Mutating a minibinder against a Flavobacteriaceae histone deacetylase

A proline in a surface loop is the landmark of this site on a histone deacetylase from Flavobacteriaceae. The starting design, a 66-residue minibinder, sets phenylalanines around it and extends its C-terminal tail among the target's nearby aromatic and polar residues. Every structure and outcome here is predicted, and none rests on a measurement.

Target sequence: MENEINEIWYACYGSNIRKERFMCYINGGTPPGALRNFTGCSDKSEPKDSRTITIDHEMYFAMKSPTWNGGGICFLKPEKDPAANTLGRTYLINSSQFIDLVRQELKFEGEIVIDFEELVKQGSYNCMTDGRYGLLLYLGEIDGKPVVSFTSENYLRDEINPPHEAYLTTIIKGLNEIYHLDEAEIIEYFSKKEGIRDLDIKDQLKEILKFSN

Starting binder: NDLLNLSPEDKEKEFEKFIAEMIKEFGTDELAEKLENDEEVRAYFRDFFQDYLKTGDIRQFYYAGQ

Structure prediction before any mutation:
Amino acid sequence: MENEINEIWYACYGSNIRKERFMCYINGGTPPGALRNFTGCSDKSEPKDSRTITIDHEMYFAMKSPTWNGGGICFLKPEKDPAANTLGRTYLINSSQFIDLVRQELKFEGEIVIDFEELVKQGSYNCMTDGRYGLLLYLGEIDGKPVVSFTSENYLRDEINPPHEAYLTTIIKGLNEIYHLDEAEIIEYFSKKEGIRDLDIKDQLKEILKFSN
Amino acid sequence: NDLLNLSPEDKEKEFEKFIAEMIKEFGTDELAEKLENDEEVRAYFRDFFQDYLKTGDIRQFYYAGQ
């Protein structure tokens, strides 16, 4: 009788780990350090709960985002990797809010249709071909409710690009809100990521951490 | 896509249209001011514009990186 998926755990792995930034997708507004204003969801209810998650998809930085001064932005590789330990945060939200998050990220003015039952059954669901954030991933359940994230259908290997300081600062501030990582652990985490690992930016990471506490 | 074959004058006109679209889509006064007054930011957007000339795809620049 109550078969409908009305609530989901939205799992984020980038700047939405910082709640202040995430709430701009809900309420509307301009996130700190970003150059773009968001319209928000129709339903502006606060998330009902929030928890950490370790995601078994590798995270990387790609594309050139004008929102973040031309820096790379986070994606998950679409294929599962048991060795991946991507640090994420979940928010328990209404399914209508999740659809509005996807719509805002895709800047799509039409209707986005997400069949959540199909997503859970198949493990993934493509809501927009050639949308860079159009692939939905089912990551499991928390308290009987699905955990869902979204990323690119394709691994963007030819668009790998280091993130801008503002984007990294936002992610690090988010991690500080819900994780208990020291400086060495945060540096180790980011230093392994594609988009950063081939660069000598350890001193830049230390500087970001100094001003993010 | 024929954007690469435009004359230098027509490419400059296309660049100003590209800038106007970015200001419109992003909706912040800060971006608009930077694009008018900051040579580094304009140079950055000329790099984006070169990618746009190759693809004809302005939508690639809309992603904010949830």
């Amino acid at each position: 009788m109550e078969n409908e998926i009305n609530e989901i755990w939205y799992a984020c792995y980038g700047s939405n780990i910082r709640k202040e930034r995430f709430m701009c997708y809900i309420n509307g507004g301009t996130p700190p350090g970003a150059l773009r204003n968001f319209t928000g969801c129709s339903d502006k209810s606060e998330p009902k709960d929030s928890r950490t998650i370790t995601i078994d998809h590798e995270m990387y930085f790609a594309m050139k985002s004008p929102t973040w001064n031309g820096g790379g932005i986070c994606f998950l590789k679409p294929e599962k990797d048991p060795a991946a330990n991507t640090l994420g945060r979940t928010y328990l939200i209404n399914s209508s809010q999740f659809i509005d998050l996807v719509r805002q990220e895709l800047k799509f003015e039409g209707e986005i249709v997400i069949d959540f039952e199909e997503l859970v059954k198949q493990g993934s669901y493509n809501c927009m071909t050639d949308g860079r954030y159009g692939l939905l991933l089912y990551l499991g359940e928390i308290d009987g409710k699905p955990v869902v994230s979204f990323t690119s259908e394709n691994y963007l290997r030819d668009e790998i690009n280091p993130p801008h300081e503002a984007y990294l600062t936002t992610i690090i501030k988010g991690l500080n809100e819900i994780y208990h990582l020291d400086e060495a652990e945060i540096i180790e985490y980011f230093s392994k990521k594609e988009g950063i690992r081939d660069l000598d930016i350890k001193d830049q990471l230390k500087e970001i951490l100094k001003f993010s506490n | 896509n024929d954007l690469l074959n435009l004359s230098p004058e027509d490419k400059e006109k296309e660049f100003e249209k590209f800038i106007a679209e970015m200001i419109k889509e992003f909706g912040t006064d800060e971006l608009a001011e930077k694009l008018e007054n900051d040579e580094e930011v304009r140079a950055y957007f000329r790099d984006f514009f070169q990618d746009y000339l190759k693809t004809g795809d302005i939508r690639q620049f809309y992603y904010a990186g949830q």

Do T28S and Q66A give the target a stronger partner than the starting design? Yes, a stronger one is predicted, and both mutations are kept. Binder S28 retains the hydrogen bond to the backbone of target L35 but no longer touches R36 or N37. At the binder's tip, alanine gives up glutamine's hydrogen bonds to target Y10 and Y13 and rests against target Y25 and F150. Binder M22 also meets the landmark proline, P66. With so much lost, the contacts do not readily explain the gain.

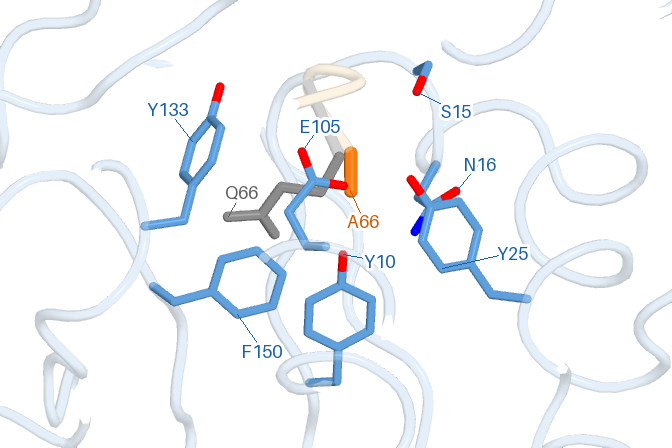
Q66A, with the old side chain gray, the new one orange, and target residues including Y10, Y25 and F150 blue. Dashes in these pictures mark polar contacts in a single prediction; the text goes by what most predictions agree on, which may be fewer bonds.

Do Y44S, Y62L and A66Q hurt or help binding? They are predicted to help, and this candidate becomes the best design so far. The restored glutamine again hydrogen-bonds to target Y10, Y13 and the backbone of F150, a plausible match for its amide. Binder L62 keeps the tyrosine's contacts with target R36 and K107, while S44 lets go of target N69. No single mutation can take the credit.

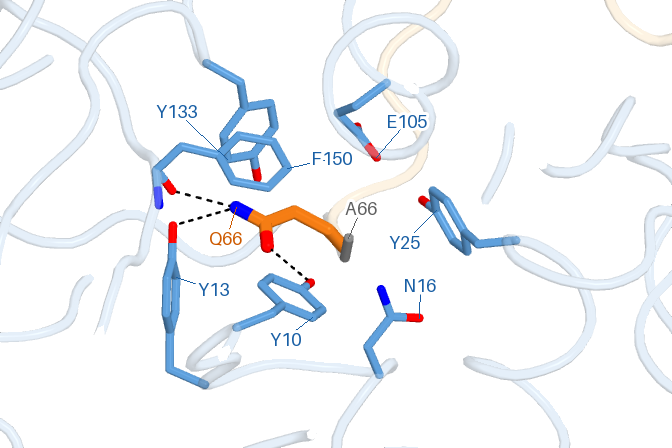
A66Q among target Y10, Y13, N16, Y133 and F150.

Is binding gained or reduced with F26H and L31E? It is reduced in the prediction, so neither is kept. F26, in the binder's first helix, lies against target R36, P66 and T67, whereas the smaller, more polar histidine touches only L35. Binder E31 still meets target L35, but placing a charge beside a leucine is probably unfavorable.

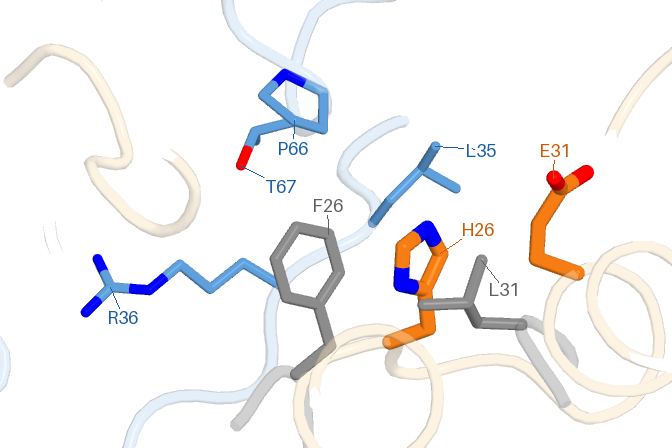
F26H and L31E beside target L35, R36, P66 and T67.

Are E30L and F45Y expected to enhance or reduce affinity? They are expected to enhance it, and both join the best design so far. Position 30, in the binder's second helix, touches target L35 before and after, and leucine likely suits that nonpolar neighbor better than glutamate does. In the third helix, Y45 only grazes target P66, where phenylalanine made steady contact.

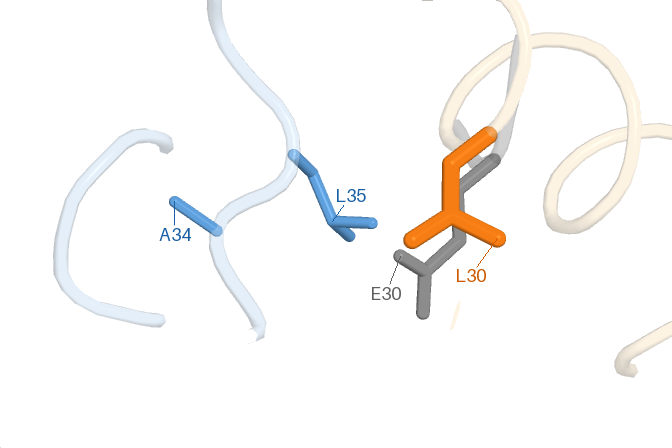
E30L next to target A34 and L35.

Would F48V and Y63I strengthen the binder's grip? No, the modelled grip weakens, and both are dropped. In the third helix, V48 stays on target P66 but trades G70 for K64. In the tail, I63 reaches target I73 but loses the tyrosine's contact with L106 and its hydrogen bonds to S65 and the R132 backbone. Smaller, branched side chains may fill these places less well than rings.

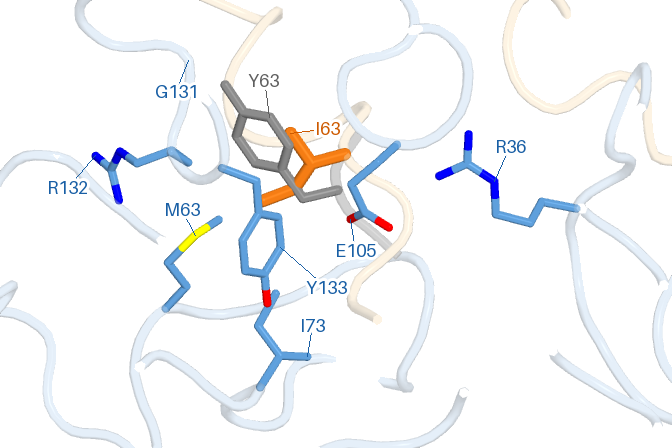
Y63I with target R36, M63, I73, R132 and Y133.

Do E25R and F48L make a stronger partner than the best design so far? No, the predicted partner is much weaker. Binder E25 forms a salt bridge with target K107, and arginine replaces that attraction with a like charge, keeping only the backbone hydrogen bond. Binder L48, like valine before it, leaves target G70 for K64. Either change could contribute.

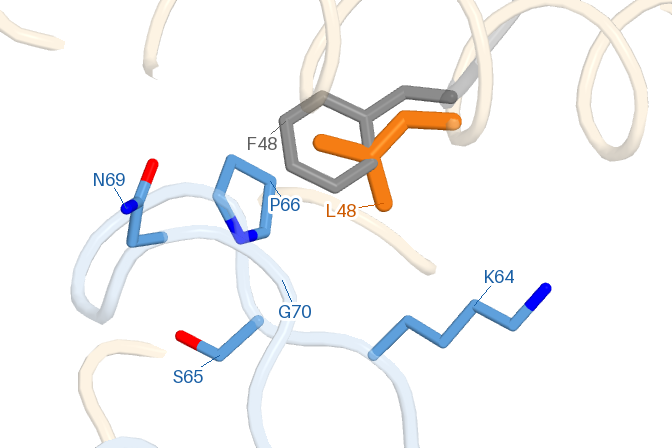
F48L near target K64, P66 and G70.

Do Y63F and A64Q hurt or help? They hurt predicted binding. Lacking a hydroxyl, binder F63 cannot hydrogen-bond to the backbone of target R132, and it also loses L106. Binder Q64 adds a hydrogen bond to target R21 and contact with R36, so new contacts do not guarantee a better candidate.

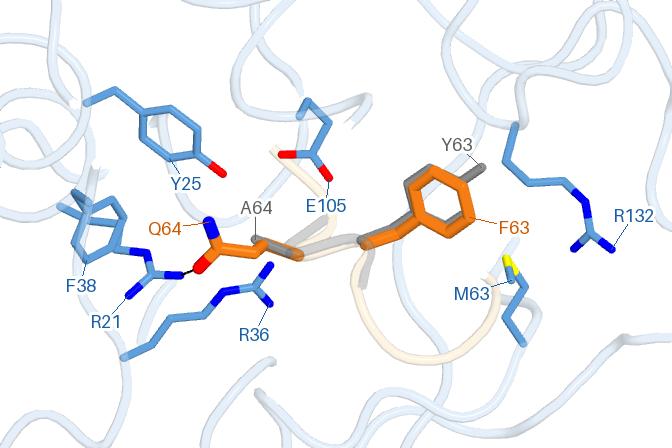
Y63F and A64Q with target R21, R36, F38, M63 and R132.

Is binding gained or reduced with M22I and F26L? Computed binding is reduced. Binder M22 rests on target P66, which the shorter isoleucine hardly reaches. Binder L26 keeps the same target partners as phenylalanine, R36, N37 and P66. The first helix may simply cover the proline less fully.

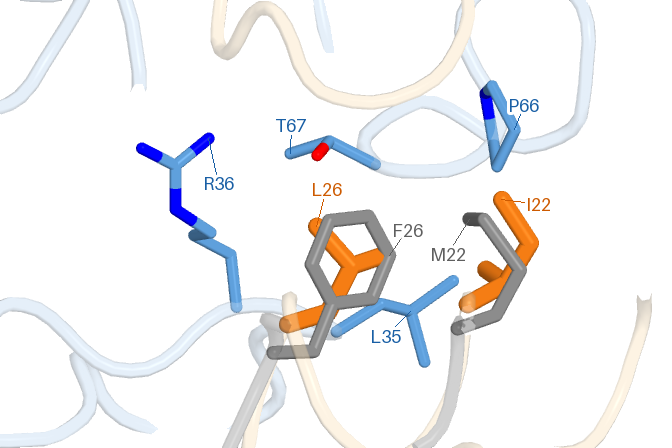
F26L and M22I beside target L35, R36, P66 and T67.

Are F48I and G65Q expected to raise or lower affinity? They are expected to lower it sharply. Binder G65 makes backbone hydrogen bonds to target S15, E105 and Y167, and of these glutamine keeps only E105, turning instead to R21 and R36. Nearby, binder Y63 loses target M63 and S65. Since I48 still touches target P66 and G70, a tail displaced by the added side chain is a reasonable suspect.

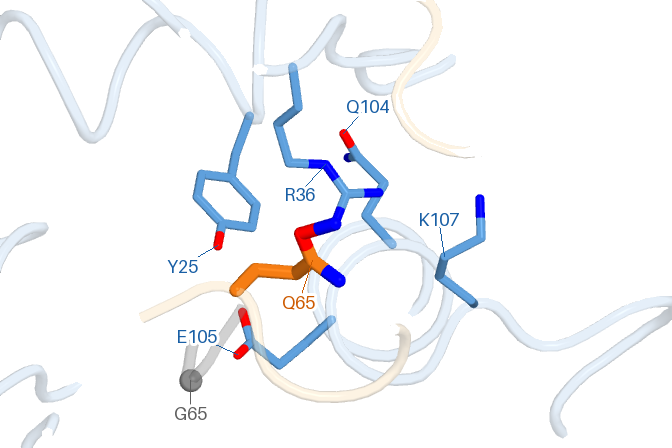
G65Q, with the old binder laid onto the new pose, near target R36, E105 and K107.

Would L31I and F61R tighten the binder's hold? No, the predicted hold is far weaker. Binder I31 still touches target L35, and R61, in the fourth helix, still touches target P66, so the contacts offer no clear cause. One possibility is that a flexible, charged arginine is a poor substitute for a ring in the nonpolar cluster around the proline.

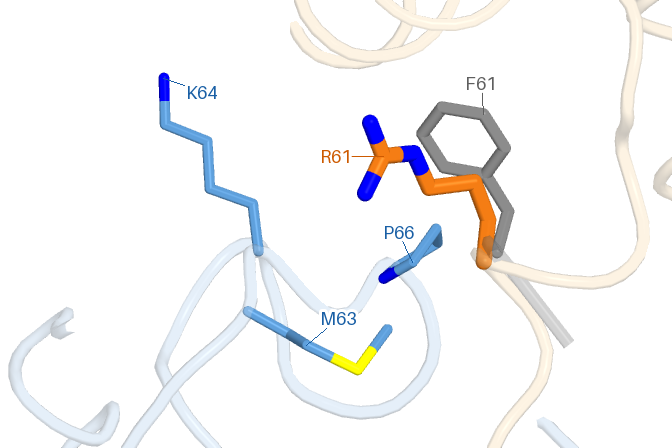
F61R with target M63, K64 and P66.

Does the target get a stronger partner from S28Y, Y45I and Y63L? No, a far weaker one is predicted. Binder L63 reaches target I73 and F75 but forfeits L106 and the hydrogen bond to R132. Binder Y28 settles against target L35, while I45 only brushes L35 and P66. The salt bridge from binder E25 to target K107 also disappears, suggesting a disturbance beyond the mutated positions.

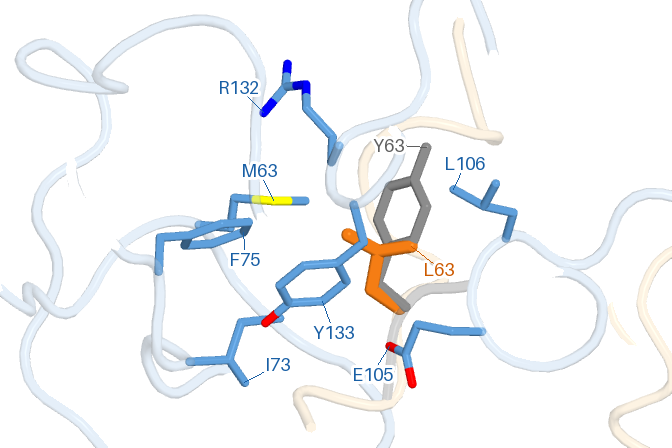
Y63L among target M63, I73, F75, L106, R132 and Y133.

Do L31I and D51E help or hurt binding? They are predicted to hurt it. D51, in the binder's third helix, forms a salt bridge with target K64, whereas glutamate finds no lasting partner, so length may matter as well as charge. Binder I31 stays on target L35. The larger drop when L31I comes with F61R suggests that F61R is more costly than D51E.

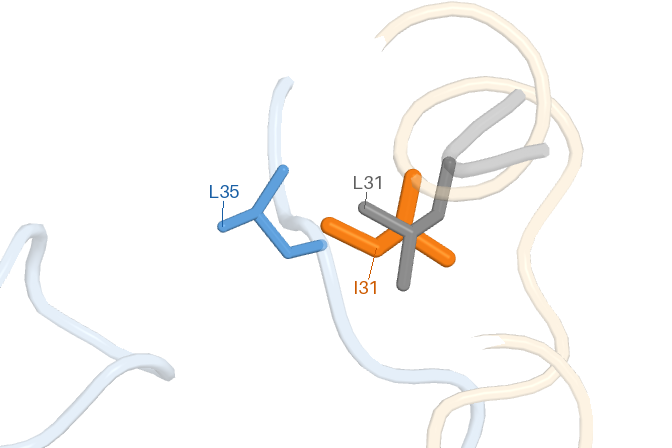
L31I beside target L35.

Is binding gained or reduced with F26L and Y45F? Modelled binding is reduced. Binder F45 regains its contact with target P66, but L26 this time loses the proline while keeping R36 and N37. Both candidates carrying F26L fall behind, which hints at a preference for the ring without isolating it.

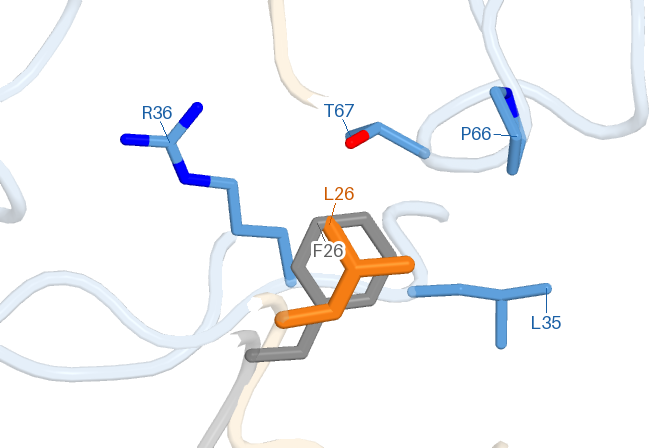
F26L with target L35, R36, P66 and T67.

Are F26Y and A64G expected to enhance or reduce affinity? A large reduction is expected. Binder Y26 hydrogen-bonds to target T67 but leaves P66. Binder G64 keeps its backbone hydrogen bonds to target W68 and E105, yet has no methyl group to set against F38. Glycine may also make the tail too flexible, and binder Y63 does lose its bond to target S65.

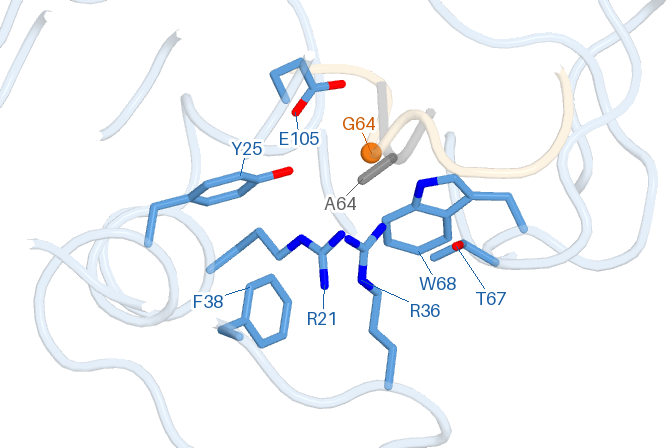
A64G near target F38, T67, W68 and E105.

Would F26Q, S28W and L31W strengthen the grip? No, the predicted grip weakens greatly. Binder Q26 retains the backbone hydrogen bond with target N37 but loses the ring's contacts with R36 and P66. W28 spreads over target L35, R36 and N37, and W31 stays on L35, while binder L30 loses it. Added bulk here apparently cannot make up for what is lost, and may itself crowd the site.

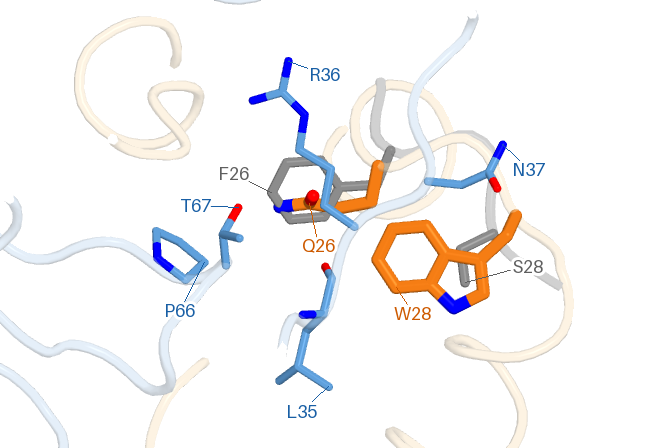
F26Q and S28W with target L35, R36, N37 and P66.

The best design overall is the candidate that introduces E30L and F45Y, and it also carries T28S, Y44S and Y62L. It is predicted to bind far better than the start, with a confidently modelled interface.

Final binder: NDLLNLSPEDKEKEFEKFIAEMIKEFGSDLLAEKLENDEEVRASYRDFFQDYLKTGDIRQFLYAGQ

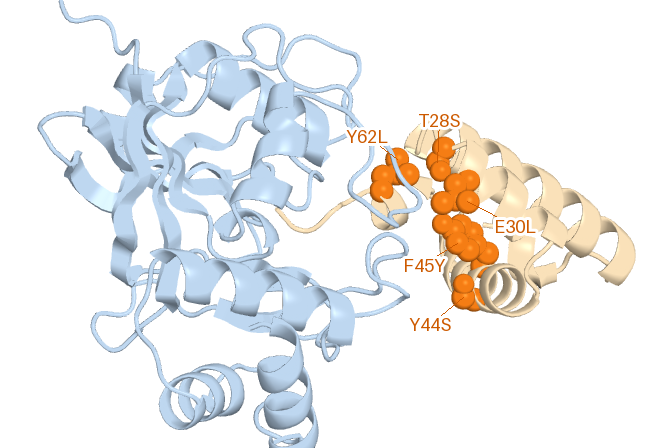
The final complex, with the target pale blue, the binder pale orange, and side chains that differ from the start as orange spheres.

Because the mutations come in groups, each preference of this target is an inference. The predictions favor a binder tail with tyrosine at 63 to reach target L106 and the R132 backbone, alanine at 64 against target F38, glycine at 65 for close backbone hydrogen bonding, and, less certainly, glutamine at 66 for target Y10 and Y13. They favor nonpolar cover for target P66 from binder M22, F26, F48 and F61, and for target L35 from leucines at 30 and 31. Binder E25 and D51 supply acidic partners for target K107 and K64. The predictions argue against smaller or more polar replacements for F26, F48 and F61, against altering either acidic partner, and against resizing the side chains at binder positions 63 to 65.